# Designing a nanobody against a Thermoprotei MSP domain-containing protein

The target is an MSP domain-containing protein from Thermoprotei.

Target sequence: MGVPEISIERTRSGIRITNRSRDRVRIISVSLSYRYTVASTSSRSDQPYASRIGSEKSSLMRDLDPGSSIDIDFDLPEMLVSAEVVVERGKERHVVSRSFV

Starting nanobody, numbered sequentially rather than by an antibody scheme: EVQLVESGGGLVQPGGSLTLSCAASGFTFSRSGMAWYRQAPGKKRELVAYINSDGSTDYMDSVKGRFTISRDNAKNSVYLQMNSLRAEDTAVYYCAKVWQYVRGTGEAIATYWGQGTLVTVSS

Structure prediction before any mutation:
């Protein structure tokens, strides 16, 4: 079997993960990567802020029927850069990723 | 500095109502998800209600239809209206700033917490 067809879409509030396959799948985990800003510590202090990448992983272990979705809200949805979903079908695990930039 | 201050807890009879309030400061409240959690004696803390910055809500099943979360962005406040209270609702209730929330599951990453307010439902 190939990778299950899973779509990952940006929403106003975060992301939506949809099972586009014909099979029930289990969403094992979701990792969101995002940009954030910190005060600069550079010796070139004409740049008061720096940009960094953070990530947060949620362990879900949730079954998702064909056509069904999971919505994940995030505090700064416009700062999301990518998502990575670990999905299981049968005994096999797959990684599905989406870049938003 | 982020601060969350809960109020409105107290003693109430079964079937009664109570409104909890949470005053927030130190962050951009209007852009943040907020939640109420509770912790009963001897139990793990659990999320009871969530509200997104856009006003959309989610509830755990045990409180759905009885509790209503709301927010007032002008006052930097979040509220929990609790109706038809039961003995099992007795807990310390905490306001929380939520970073990430998985809808329908109660799974969340909360970054800041209030000190809590006690609700006792007893005859």
């Amino acid at each position: 079997m190939g990778v299950p067809e899973i779509s990952i879409e940006r929403t106003r509030s975060g992301i939506r993960i949809t099972n586009r396959s014909r099979d029930r799948v289990r969403i094992i985990s979701v990792s969101l990567s995002y940009r954030y800003t910190v005060a600069s510590t550079s010796s070139r202090s004409d740049q008061p802020y720096a940009s960094r990448i953070g990530s947060e992983k949620s362990s879900l272990m949730r079954d998702l029927d064909p056509g069904s979705s999971i919505d994940i809200d995030f505090d700064l949805p416009e700062m999301l850069v990518s998502a990575e979903v670990v999905v299981e079908r049968g005994k096999e695990r797959h990684v599905v990723s989406r870049s938003f930039v | 500095e982020v601060q969350l201050v809960e109020s409105g807890g107290g003693l109430v009879q079964p079937g009664g109502s109570l409104t909890l309030s949470c005053a927030a400061s130190g962050f951009t409240f209007s852009r943040s998800g907020m939640a109420w959690y509770r912790q009963a004696p001897g139990k793990k803390r659990e999320l009871v209600a969530y509200i997104n910055s856009d006003g959309s809500t989610d509830y755990m099943d045990s409180v759905k239809g009885r509790f209503t979360i709301s927010r007032d962005n002008a006052k930097n406040s979040v509220y929990l209206q609790m109706n038809s209270l039961r003995a099992e609702d007795t807990a310390v209730y905490y306001c929380a700033k939520v970073w990430q929330y998985v809808r329908g599951t109660g799974e969340a990453i909360a970054t800041y917490w209030g000190q809590g307010t006690l609700v006792t439902v007893s005859s």

All structures and effects on binding described here are computed predictions, not laboratory measurements.

## Trial 1: G104Y

Gly104, in the binder's CDR3 loop, only grazes the target's Arg62. Changing it to tyrosine is predicted to be very harmful, and no reliable binding pose emerges. The loop may need glycine's flexibility or lack room for a ring.

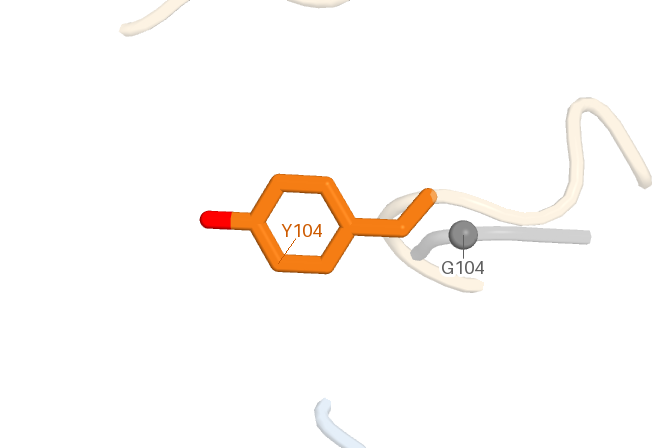
G104Y, with old side chains in gray, new in orange and target residues in blue, though none is near enough to appear here. The close-ups each come from a single predicted structure, whose polar contacts are dashed; a bond that most other predictions lack is treated as absent in the text.

## Trial 2: Y50F and Y101F

Both binder tyrosines meet the target's Asp73: Tyr50 in CDR2 rests against it and forms a hydrogen bond, while Tyr101 in CDR3 bonds backbone to backbone. The pair comes out far behind in the prediction, without a dependable pose. Phenylalanine can still make backbone bonds, so the missing Tyr50 hydroxyl is a plausible cause, although neither change is isolated.

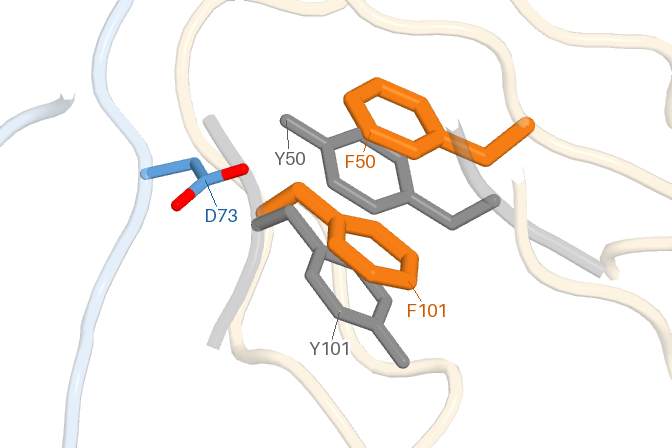
Y50F and Y101F beside the target's Asp73.

## Trial 3: S32I

Ser32 in CDR1 makes only marginal contact with the target's Asp75. Isoleucine is strongly disfavored by the calculation, which cannot place the binder with confidence. So faint a contact does not explain the result.

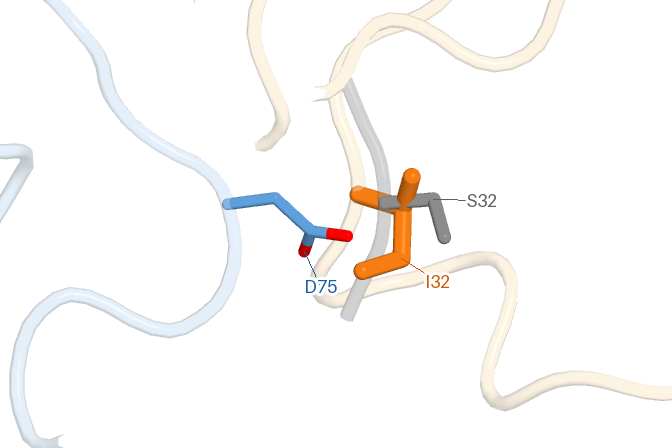
S32I near the target's Asp75.

## Trial 4: R103D

Arg103 in CDR3 lies against the target's Asp71 and Asp73, pairing backbones with the first and forming a salt bridge with the second. With aspartate, the modelled interface deteriorates severely and the pose becomes uncertain. A negative charge beside two target carboxylates is probably repelled.

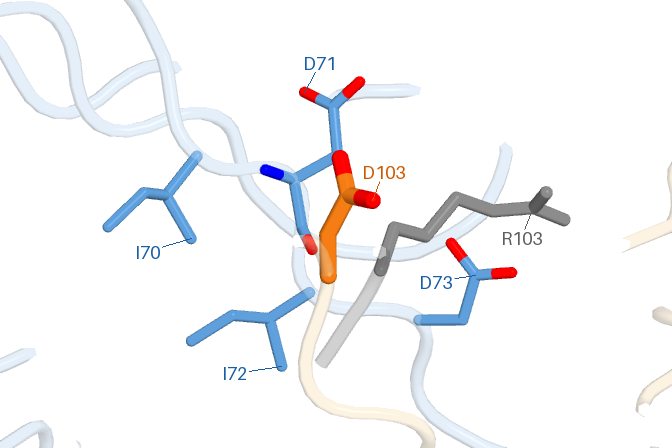
R103D laid onto the earlier pose, with target residues Ile70 through Asp73.

## Trial 5: R31N and Y50K

Arg31 in CDR1 forms a salt bridge with Glu78 on a target helix, and the binder's Tyr50 engages the target's Asp73. Together the changes are predicted to be very harmful. No trustworthy pose remains, and losing either the charge pair or the tyrosine could be responsible.

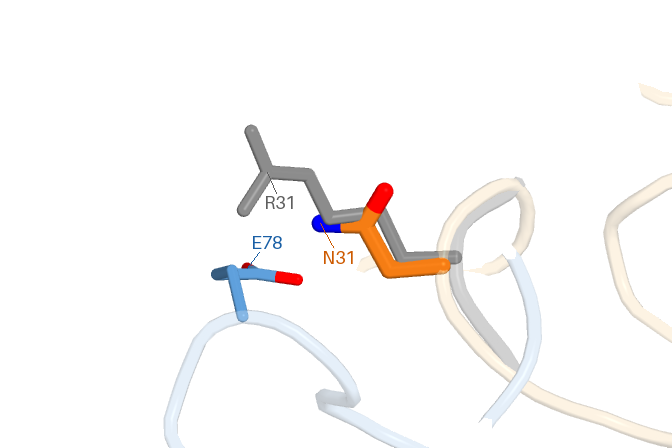
R31N superimposed on the earlier pose, with the target's Glu78.

## Trial 6: R103Y

Tyrosine replaces the binder's Arg103, which spans the target's Asp71 and Asp73. The variant comes out behind in the prediction. It docks differently, with Tyr103 hydrogen-bonding to the target's Arg16 and Asp71 and pairing backbones with Ser69. Giving up the hold on Asp73 may cost more than these contacts return.

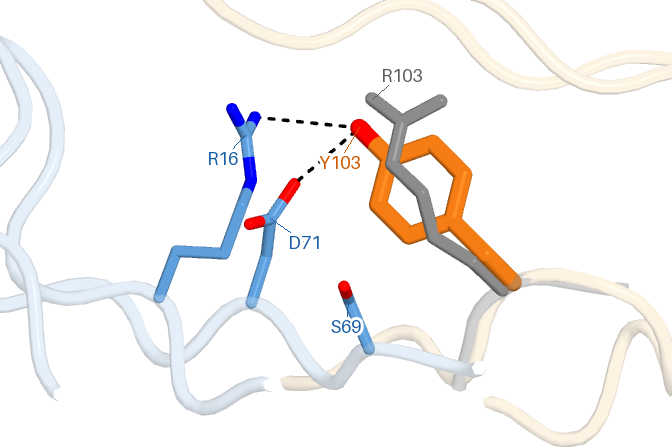
R103Y with the target's Arg16, Ser69 and Asp71, the old binder laid onto the new pose.

## Trial 7: N52T and G104S

Asn52 in CDR2 hydrogen-bonds to the target's Asp73, while the binder's Gly104 brushes the target's Arg62. The calculation strongly disfavors this pair and finds no convincing pose. Threonine may miss Asp73, or serine may constrain the loop. The starting design is still the running best.

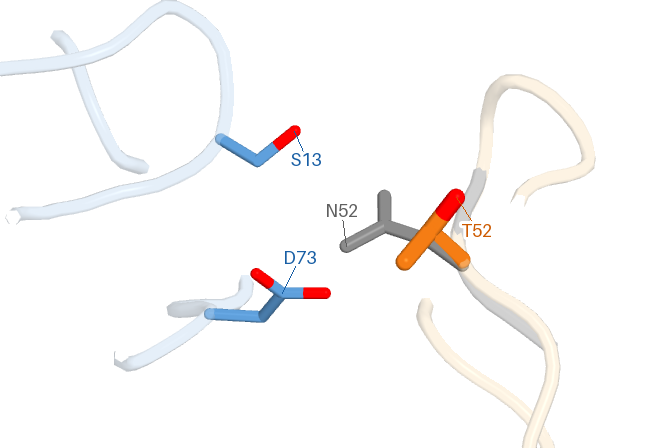
N52T placed on the earlier pose, with the target's Ser13 and Asp73.

## Trial 8: T105G

Thr105 in CDR3 leans against the target's Arg62. Glycine is predicted to be helpful, and T105G enters the running best. Gly105 hardly reaches Arg62, and the binder's Arg103 loses its packing against the target's Asp73 in this comparison. These losses do not explain the gain, though a more flexible loop might settle with less strain.

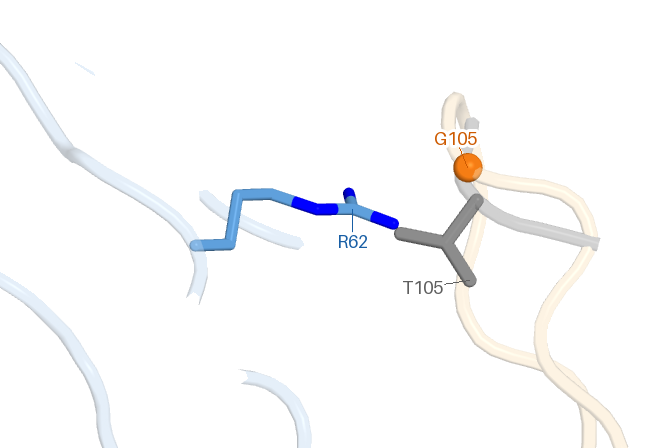
T105G next to the target's Arg62.

## Trial 9: W99F

Trp99 in CDR3 sits against the target's Tyr34, Phe74 and Asp75, sharing a backbone hydrogen bond with Asp75. With phenylalanine the modelled interface improves, and the change is carried forward. Phe99 keeps those contacts and meets the target's Glu56, as Trp99 does in the starting design, although the binder's Gly33 loses its backbone bond to Asp75. The smaller ring may fit this patch more comfortably.

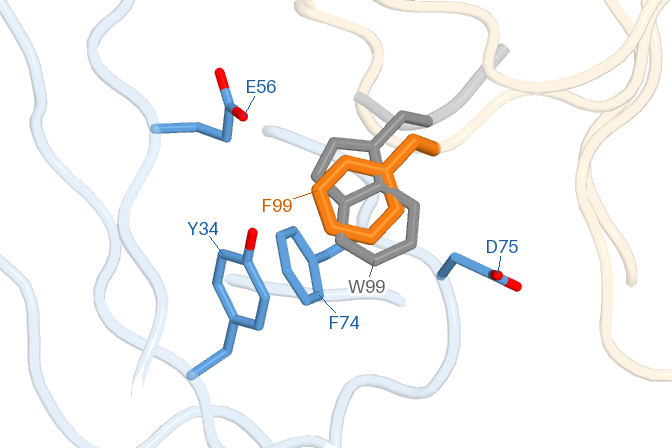
W99F among the target's Tyr34, Glu56, Phe74 and Asp75.

## Trial 10: Q100L and R103D

Gln100 in CDR3 hydrogen-bonds to the target's Ser58 and contacts Leu32, Ile72 and Phe74; the binder's Arg103 pairs its charge with the target's Asp73. The variant falls far behind the running best in the prediction.

Leu100 touches only the target's Glu56 and Ile72. Asp103 gains a salt bridge to the target's Arg62 but loses Asp73 and sits near the negative Asp71. Both the missing Ser58 bond and charge repulsion may contribute.

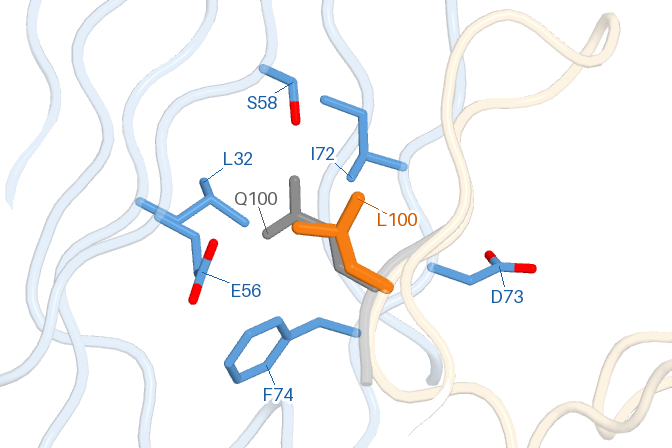
Q100L with target residues including Glu56, Ser58, Ile72 and Phe74.

## Trial 11: G106A

Gly106 in CDR3 just skims the target's Arg62. Alanine is predicted to be harmless but offers no gain, so it is not kept. Ala106 has no persistent target contact, which may be why the added methyl matters little.

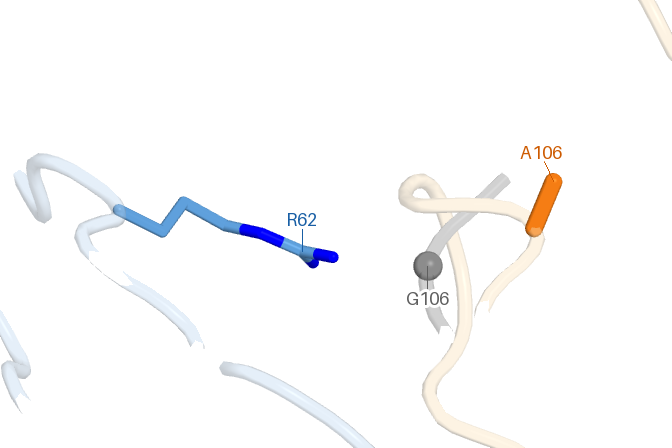
G106A near the target's Arg62.

## Trial 12: R103S

The binder's Arg103 makes backbone hydrogen bonds to the target's Arg62 and Asp71, besides its salt bridge to Asp73. Serine is disfavored by the calculation. It keeps the backbone bonds and adds a bond to Asp71's backbone, but no longer reaches Asp73, a likely cost. The binder's Phe99 also loses the target's Glu56.

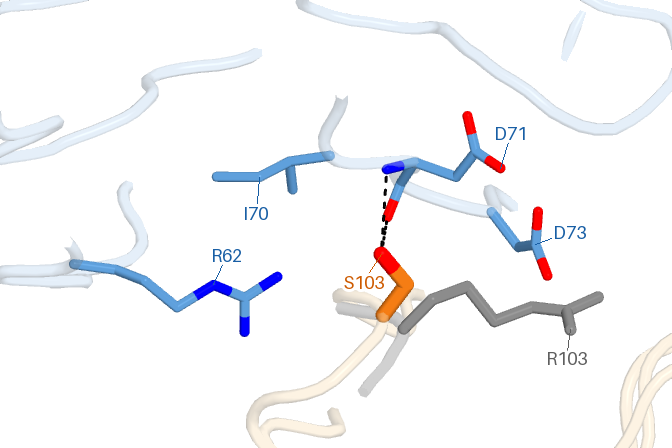
R103S with the target's Arg62, Ile70, Asp71 and Asp73.

## Trial 13: N52D

In the running best, the binder's Asn52 hydrogen-bonds to the target's Ser13 and Asp73. Aspartate is predicted to be very harmful, leaving no reliable pose. Although similar in shape, it replaces a hydrogen-bond donor with a negative charge that probably repels Asp73.

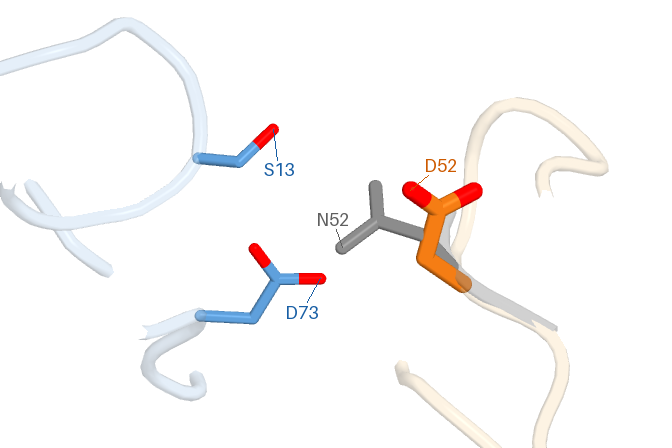
N52D beside the target's Ser13 and Asp73.

## Trial 14: N52L

The same binder asparagine, bonded to the target's Ser13 and Asp73, now becomes leucine. The modelled interface deteriorates sharply, and the binder's placement is uncertain. Leucine is uncharged, so the results at this position together suggest a need for the amide's hydrogen bonds.

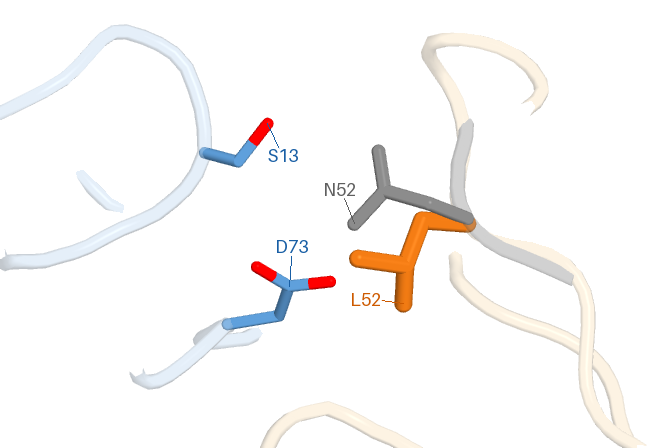
N52L overlaid on the earlier pose, with the target's Ser13 and Asp73.

## Trial 15: Q100G

This change removes the binder's Gln100 side chain, which reaches the target's Leu32, Ser58, Ile72 and Phe74. The calculation strongly disfavors it. Gly100 makes only glancing contacts and the pose shifts: the binder's Phe99 and Val102 gain neighbors, but its Tyr50 and Asn52 lose the target's Asp73. Glutamine seems to help position the whole binder.

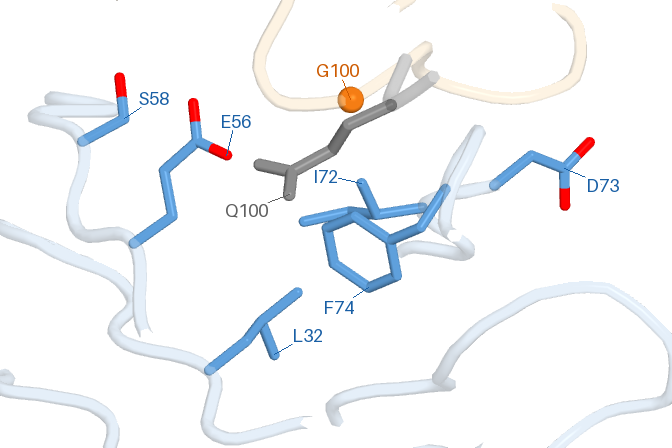
Q100G with target residues including Leu32, Ser58, Ile72 and Phe74.

## Trial 16: V98I and A108V

In CDR3, Val98 lightly touches the target's Asp75, and Ala108 has no lasting target contact. Enlarging both is predicted to be harmful. Their contacts stay the same, while the binder's Glu107 now rests on the target's Ser59. The contacts offer no clear explanation.

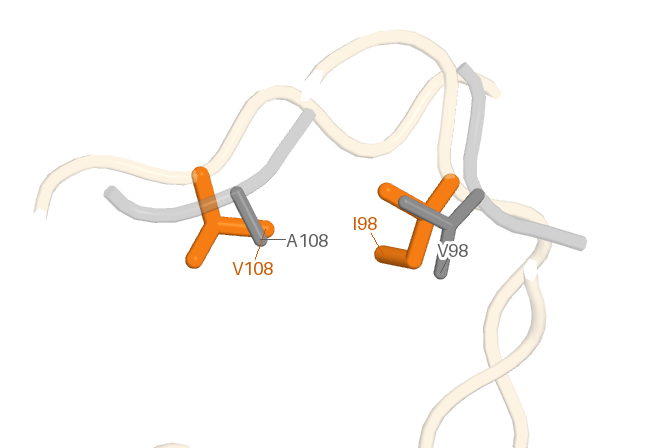
V98I and A108V, with no target residue near enough to draw.

## Trial 17: R103S and E107S

The binder's Arg103 bridges to the target's Asp73, while Glu107 in CDR3 grazes the target's Ser58 and Ser59. The pair comes out about level in the prediction and is not adopted.

Ser103 again misses Asp73, and Ser107 makes no stable contact. The binder's Asp54 gains a hydrogen bond to the target's Ser13, while Phe99 loses packing against the target's Glu56 and Asp75. Since R103S alone falls behind, E107S appears to compensate, perhaps by removing negative charge near an acidic surface.

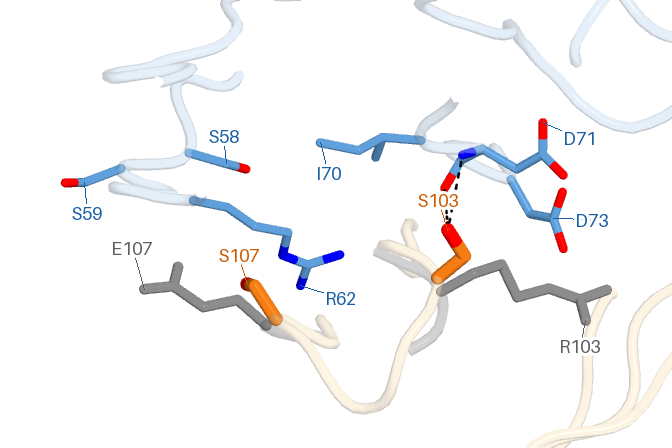
R103S and E107S with target residues including Ser58, Ser59, Asp71 and Asp73.

## Trial 18: G33F and R103W

Gly33 in CDR1 now has no consistent target contact, while the binder's Arg103 engages the target's Arg62, Asp71 and Asp73. The combination comes out ahead in the prediction and becomes the running best.

Phe33 lies against the target's Ser13, Asp73, Phe74 and Asp75. Trp103 preserves arginine's backbone bonds and packing, with a hydrogen bond to Asp73 replacing the salt bridge. Filling space at position 33 while retaining Asp73 may explain the gain, but neither change can be credited alone.

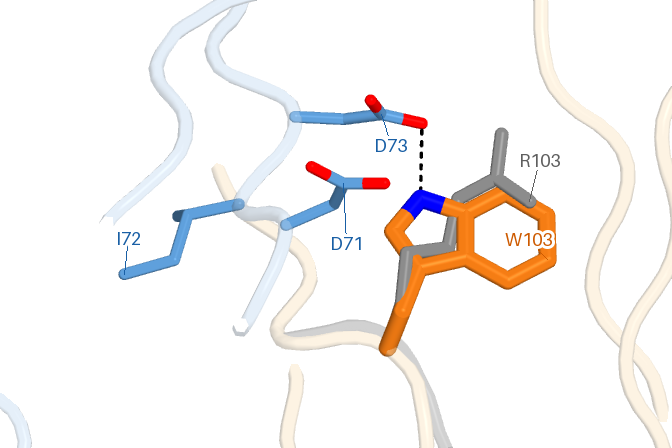
R103W against the target's Asp71, Ile72 and Asp73.

## Trial 19: Q100N

The binder's Gln100 bonds to the target's Ser58 and touches Ile72 and Phe74. Asparagine, one methylene shorter, is disfavored by the calculation and is not kept. It retains Ser58 and Phe74 but loses Ile72, suggesting that length matters alongside the amide.

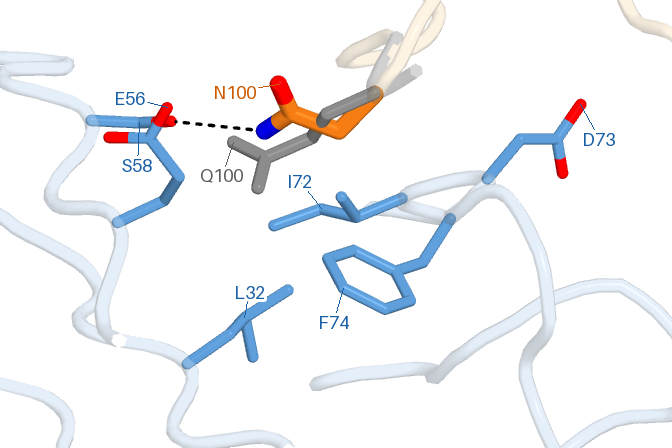
Q100N with target residues including Ser58, Ile72 and Phe74.

## The final design and what the predictions favor

The overall best carries G33F, W99F, R103W and T105G. It comes out far ahead of the start, with a confidently predicted interface.

Final sequence: EVQLVESGGGLVQPGGSLTLSCAASGFTFSRSFMAWYRQAPGKKRELVAYINSDGSTDYMDSVKGRFTISRDNAKNSVYLQMNSLRAEDTAVYYCAKVFQYVWGGGEAIATYWGQGTLVTVSS

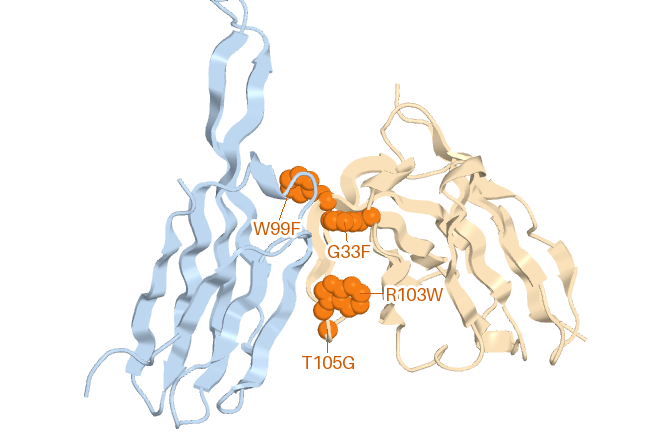
The final complex, with the target pale blue, the binder pale orange and the side chains that differ from the start as orange spheres.

The predictions favor a CDR3 running along the target's Asp71 to Asp75, held by backbone hydrogen bonds from binder positions 99, 101 and 103. Among binder side chains, they prefer phenylalanine to tryptophan at 99, glutamine's length and amide at 100, and arginine or tryptophan at 103, both of which reach Asp73. Tryptophan is tested only alongside Phe33. Glycine suits 104 and 105, while Val102 and Ile109 supply packing but are never varied.

Around the target's acidic residues, the favored design places hydrogen-bond donors and positive charges: binder Tyr50 and Asn52 face Asp73, Lys97 faces Asp75, and Arg31 faces Glu78. The predictions argue against negative charge at binder positions 52 and 103, leucine at 52, shorter side chains at 100, and added bulk at 32 or 104.